# Side-chain swaps in a minibinder for CopC

An exposed leucine, with arginines nearby, marks this site on the strands of copper resistance protein CopC from Alphaproteobacteria. The design facing it is a helical minibinder of 67 residues.

Target sequence: MNHFLKLLTLVSFGTAVFSQALAHSDIEMTIPDNEAILEEVPETITIHMISKVRLTKVEMQYEDHPIVKIDISEYKKFQKEFTLTIETMGAGIYGIFWRALGQDGHPMNGSFTFTVIE

Starting binder: FFDRLRRRFERLIRRLRRNPNRNDRRYRRLRRQAFEVLQQLAQFAEDWDEDELEIYFELFRQYEQFQ

Structure prediction before any mutation:
Amino acid sequence: MNHFLKLLTLVSFGTAVFSQALAHSDIEMTIPDNEAILEEVPETITIHMISKVRLTKVEMQYEDHPIVKIDISEYKKFQKEFTLTIETMGAGIYGIFWRALGQDGHPMNGSFTFTVIE
Amino acid sequence: FFDRLRRRFERLIRRLRRNPNRNDRRYRRLRRQAFEVLQQLAQFAEDWDEDELEIYFELFRQYEQFQ
Repeated sequence: MNHFLKLLTLVSFGTAVFSQALAHSDIEMTIPDNEAILEEVPETITIHMISKVRLTKVEMQYEDHPIVKIDISEYKKFQKEFTLTIETMGAGIYGIFWRALGQDGHPMNGSFTFTVIE
Repeated sequence: FFDRLRRRFERLIRRLRRNPNRNDRRYRRLRRQAFEVLQQLAQFAEDWDEDELEIYFELFRQYEQFQ
């Protein structure tokens, strides 16, 4: 899974220090899949981690709109699967950016995108 | 309890800043001890409030400077 922060290419270089430590073992899968093309905006997204994590932040960016926080308040335990409600914004490109904490205390982060056509 | 471990971590970080030799045995011991404090904090991560969560990530960012 290749993650990138499309907002700031140089920032992704800085965050690569975290990503390099954990990048290849973090995500088992997402729904939608990274870079998926959909005909309808999903009401939820799902993140399946390879190991138990505490999800600590999830943000969404629709097109060039300001980044918004996704509500994760019900997910305070270390677990592998997270299903999150997102705001439907219409056709376009959605970026999802997440941050988590491993059980050993290491932070991790990543992102995925999907595109809704109509 | 969070505050006590945070203060211990901060003392370890100050000692690391004063040690110019990253290959020194004392430097490596201090770095390992700092990480152990972070691990002790993280054992209670499910109970943190939002402030404690953000403080922890800042402490980890500081720790990374000594890698």

All structures and binding outcomes here are computed predictions, not measurements. Each step makes two swaps in the parent sequence, meaning the best design so far. Residues belong to the binder unless identified as the target's or CopC's.

## Q39E and A45L

Q: What happens when helix 2 takes Q39E and A45L?

A: The variant is expected to be a far weaker binder. In the parent sequence, Q39 grazes target D104, while A45 rests on target F78 and hydrogen-bonds through its backbone to target R54. No reliable complex is predicted after the swaps, so the cause is unclear.

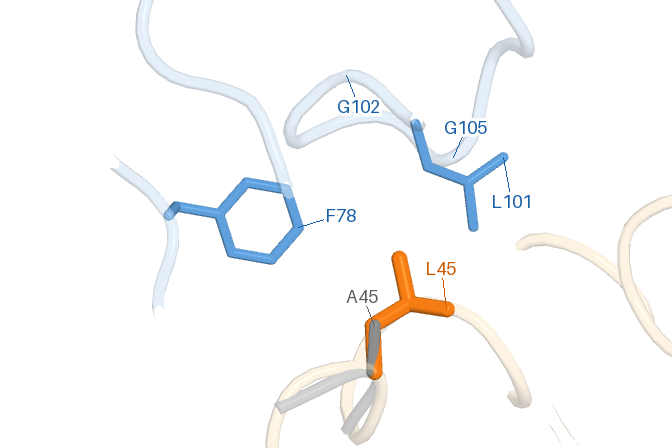
A45L, with the old side chain gray, the new one orange, and target F78, L101, G102 and G105 blue. Each close-up shows one of several predicted models, with close polar atoms joined by dashes; the discussion ignores those that don't recur across predictions.

## E46Y and W48V

Q: How do E46Y in helix 2 and W48V in the following loop fare?

A: A much weaker binder is expected. E46 originally lies against target K77 and F78, hydrogen-bonding to the latter's backbone, and W48 covers target L101. The variant cannot be placed with confidence; losing either the carboxylate or the broad ring might be responsible.

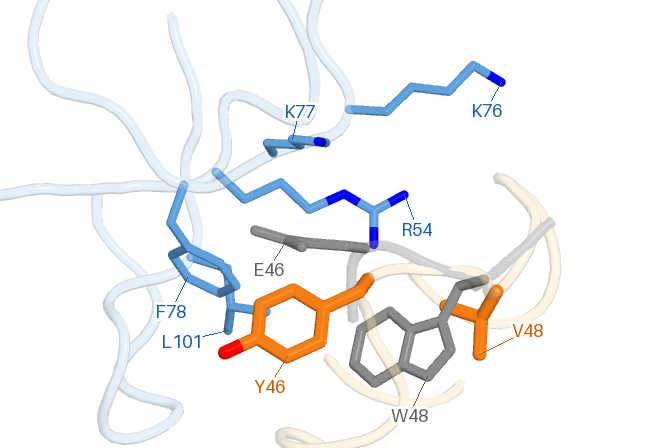
E46Y and W48V beside target K77, F78 and L101.

## F57L and E64K

Q: What follows from F57L and E64K in helix 3?

A: This design is expected to be a weaker binder. F57 spans target T56, R99, L101 and P107, whereas leucine reaches only the proline. The salt bridge from E54 to target R99 also disappears. Position 64 makes no lasting contact in either form, which points toward the missing ring.

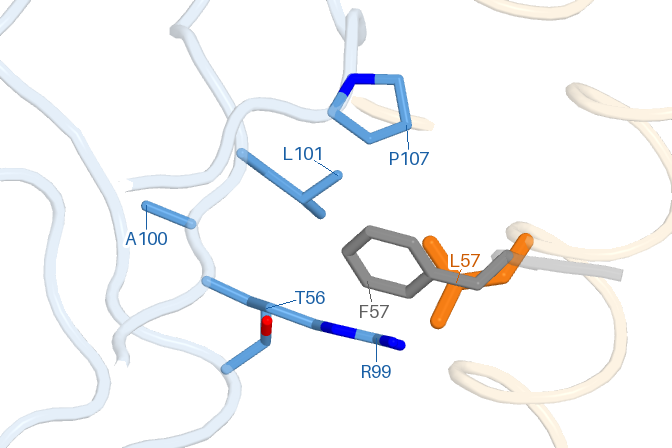
F57L among target T56, R99, L101 and P107.

## A45W and F60L

Q: What if A45W adds a ring while F60L removes one?

A: The expectation is a far weaker binder. Tryptophan replaces a tiny side chain beside target F78, and leucine replaces the ring lying on target H106 and P107. Crowding or lost packing could matter, but there is no dependable structure to check.

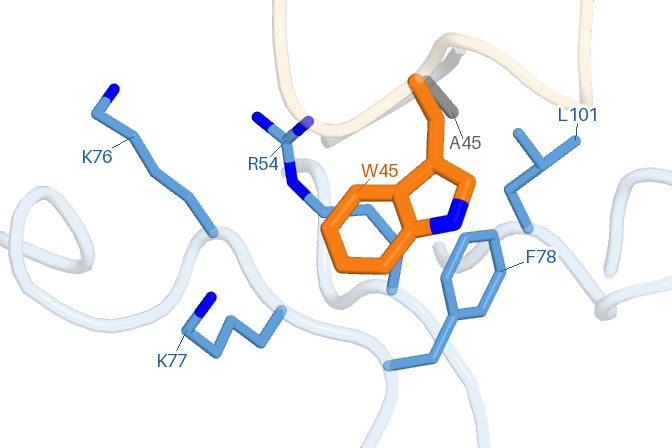
A45W near target R54, F78 and L101, with the variant laid onto the earlier design's pose.

## E46I and L53Y

Q: Where does pairing E46I with L53Y lead?

A: It gives what is expected to be a much weaker binder, with no convincing docked arrangement. Isoleucine cannot reproduce the hydrogen bond from E46 to the backbone of target F78, and tyrosine adds bulk where L53 meets target T56. Either could contribute.

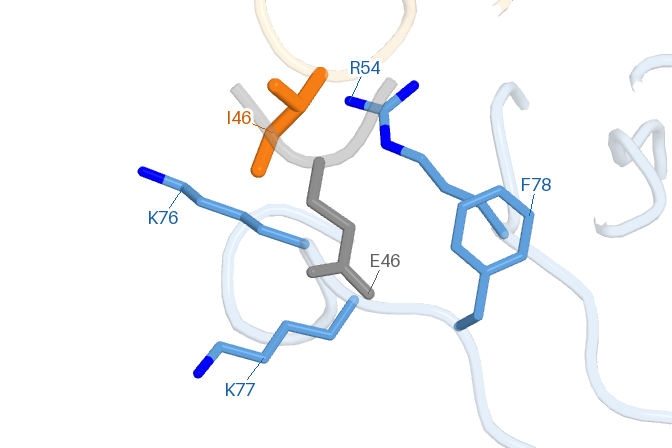
E46I beside target R54, K76, K77 and F78.

## E46I and E54R

Q: And if E46I comes with E54R instead?

A: Again a far weaker binder is expected, and its placement is uncertain. Besides the change at 46, a positive charge replaces the glutamate that pairs with target R99. Repulsion is plausible, although E46I could account for this step and the previous one.

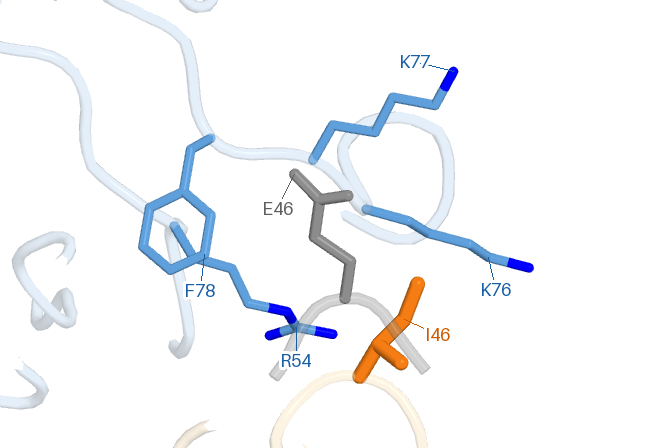
E46I with target R54 and loop residues K76, K77 and F78.

## Q39L and F57L

Q: What do two leucines, Q39L and F57L, do?

A: The result is expected to be a weaker binder. L39 only brushes target D104, as glutamine does. L57 again retains just target P107, and E54 again loses target R99. Seeing the same losses with a different companion swap suggests that the F57 ring both supplies packing and supports the neighboring salt bridge.

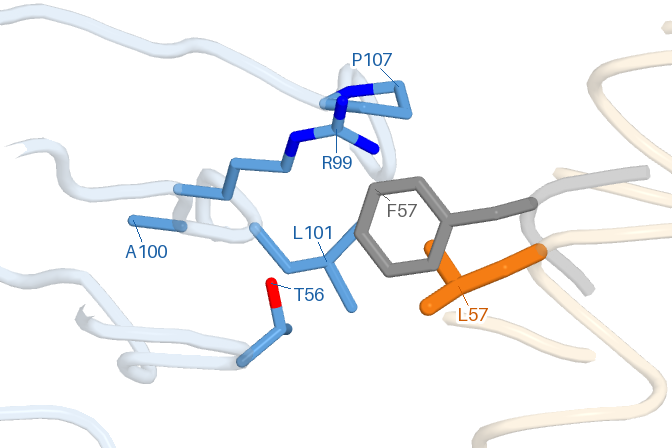
F57L facing target T56, R99, L101 and P107.

## A45Q and F60Y

Q: How does the design respond to A45Q and F60Y?

A: It is expected to be a stronger binder, and both swaps enter the parent sequence. Q45 keeps the backbone hydrogen bond to target R54 and adds side-chain bonds to that arginine and the backbone of target G102. It also nestles against target R54, F78 and L101. An amide can both donate and accept hydrogen bonds, which may suit these partners.

Y60 touches target P107 but not H106 in this model. E46 loses its contact with target K77 and its bond to target F78, and W48 leaves target L101. Q45 looks like the source of the gain, though it is not tested alone.

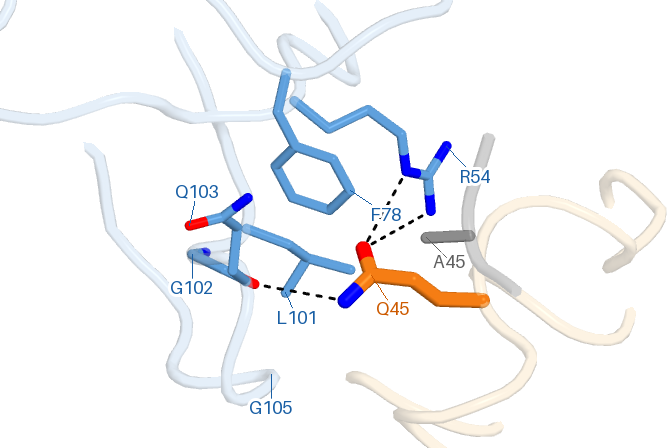
A45Q among target R54, F78, L101 and G102.

## L5M and L53Q

Q: What comes of L5M in helix 1 and L53Q in helix 3?

A: A stronger binder is expected, so both swaps are carried forward. Q53 stays against target T56 and adds a hydrogen bond to target R54, which a leucine side chain cannot make. W48 also returns to target L101. Neither residue at position 5 holds a steady contact with CopC, making Q53 the likelier, but unproven, contributor.

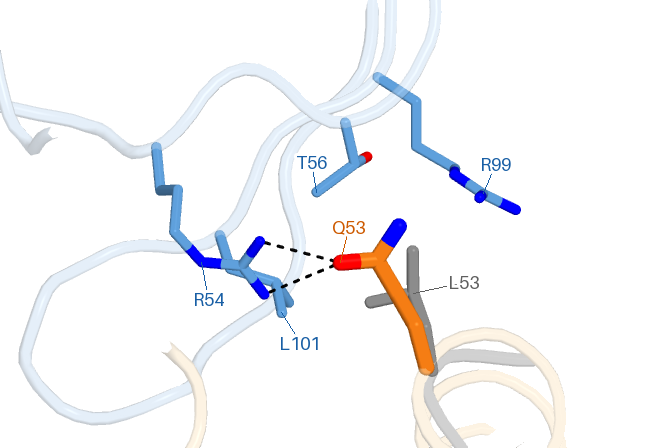
L53Q near target R54, T56, R99 and L101.

## E54L and Y56F

Q: What is the effect of removing polar groups through E54L and Y56F?

A: The variant is expected to be a far weaker binder than the updated parent sequence. E54 pairs with target R99, while Y56 lies on target L101 and G105 and hydrogen-bonds to the glycine's backbone. Both polar links are presumably lost, though no trustworthy complex emerges.

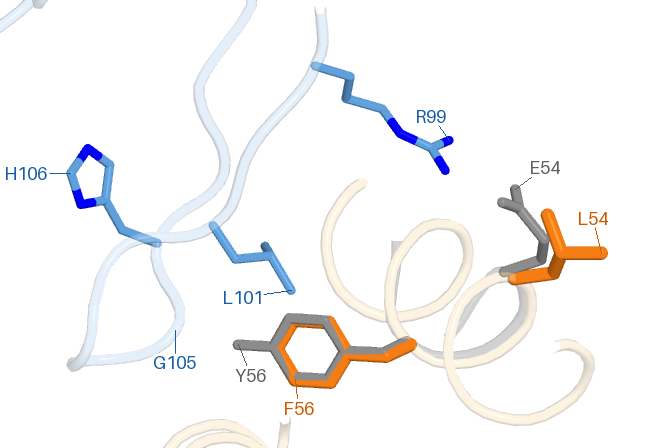
Y56F and E54L near target R99, L101 and G105, with the variant laid onto the earlier design's pose.

## Q45Y and Y60F

Q: What if Q45Y accompanies the reversal Y60F?

A: A much weaker binder is the expected result. Y45 touches target R54 and L101 and bonds to the backbone of target K76, but lacks glutamine's bonds to target R54 and G102. E46 leaves target F78 and Q53 leaves target R54 and T56, although E54 gains a salt bridge to target K57. F60 meets target H106 and P107, as Y60 now does in the parent sequence, so position 45 is the likelier cause.

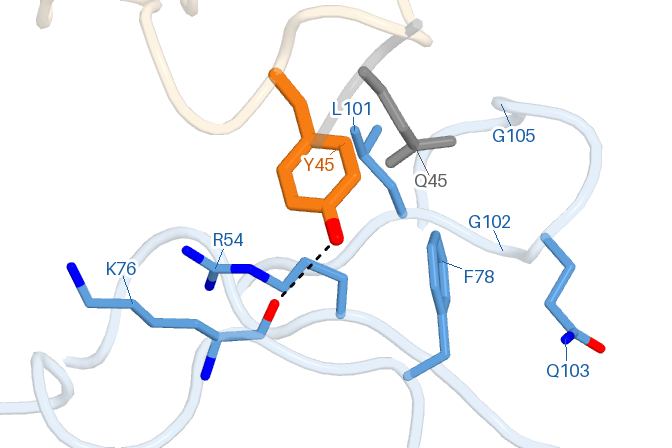
Q45Y among target R54, K76, F78, L101 and G102.

## Q45A and F57E

Q: How do Q45A and F57E work together?

A: They yield what is expected to be a far weaker binder. The binder shifts, with A45 only skimming target R54, T56 and L101. E57 forms a salt bridge with target R99 and keeps target P107, but gives up target T56 and L101. Q53 trades its hydrogen bond to target R54 for one to target T56, Y60 replaces Y56 against target G105, and E46 leaves target F78. The new contacts apparently cannot make up for the amide and the ring.

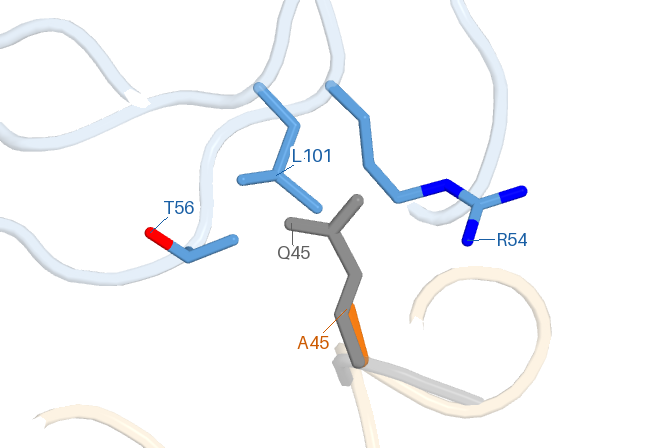
Q45A beside target R54, T56 and L101, with the old binder laid onto the new pose.

## Q45L and Y60E

Q: What about Q45L with Y60E?

A: This is expected to be a much weaker binder, and it finds no credible position on CopC. Leucine approaches glutamine in size but cannot make its bonds to target R54 and G102. Glutamate puts a charge where a ring covers target H106 and P107. Their effects cannot be separated.

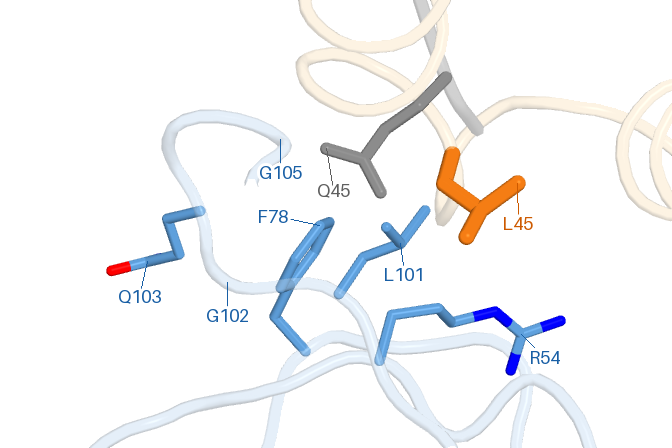
Q45L near target R54, F78, L101 and G102.

## Q45E and Q53M

Q: What changes when the glutamines give way to Q45E and Q53M?

A: A far weaker binder is expected, with no reliable model of the complex. Glutamate might attract target R54, but it cannot donate a hydrogen bond to the backbone of target G102. Methionine lacks the amide that links Q53 to target R54. Opposite charge seems insufficient to replace these bonds.

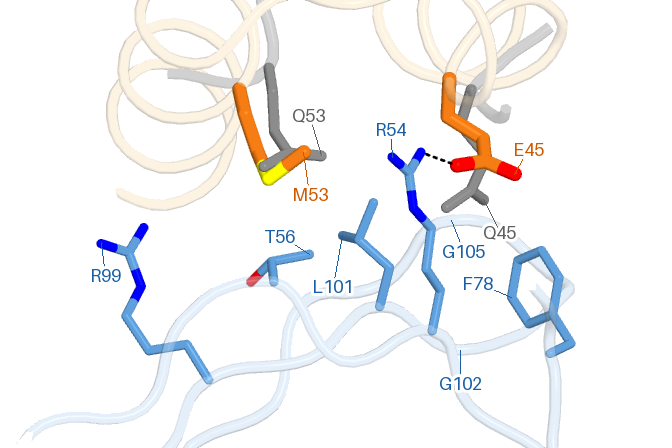
Q45E and Q53M around target R54, T56, F78 and G102.

## Q53M and E54A

Q: How does Q53M fare alongside E54A?

A: The pair is expected to make a much weaker binder. It strips helix 3 of the groups that bond to target R54 and R99. That loss is a plausible cause, but the docking is too uncertain to show new contacts.

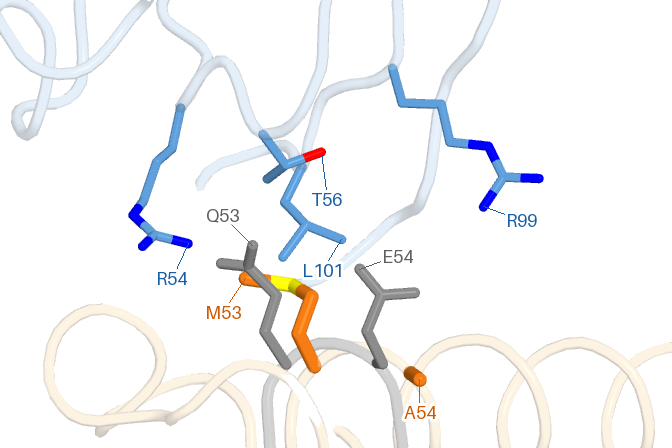
Q53M and E54A facing target R54, T56, R99 and L101.

## E54D and F57Y

Q: What results from E54D and F57Y?

A: The design is expected to be a far weaker binder. Yet D54 still pairs with target R99, and Y57 rests on target R99, L101 and P107 while hydrogen-bonding to target T56 and the backbone of target A100. Q53 does lose its bond to target R54, but the contacts do not readily explain so large a drop.

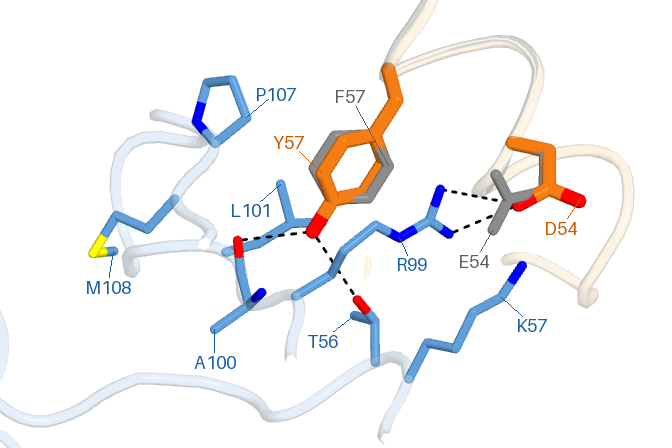
F57Y and E54D near target T56, R99, A100 and P107, with the old binder laid onto the new pose.

## What CopC wants from a binder

The best design comes from step 9 and carries L5M, A45Q, L53Q and F60Y. It is expected to be a far stronger binder than the start, and its interface is predicted with confidence.

Final binder: FFDRMRRRFERLIRRLRRNPNRNDRRYRRLRRQAFEVLQQLAQFQEDWDEDEQEIYFELYRQYEQFQ

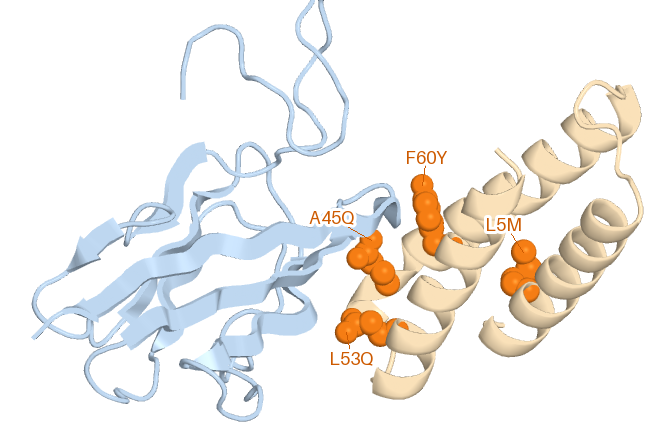
The final complex, with the target pale blue, the binder pale orange and side chains that differ from the start as orange spheres.

The predictions favor aromatic packing bordered by specific polar bonds. W48, Y56 and F57 gather on target L101, and F57 and Y60 cover target P107, with Y60 also reaching target H106. Glutamines at 45 and 53 engage target R54, Q45 and Y56 bond to the target backbone, E46 rests on target F78, and E54 pairs with target R99.

The predictions disfavor designs with hydrophobic, aromatic or acidic replacements at 45, anything tried in place of phenylalanine at 57, or loss of the glutamates at 46 and 54. Because swaps come in pairs, these single-position preferences are inferences. An added hydrogen bond or salt bridge appears to help only when the central packing and the links to both target arginines survive.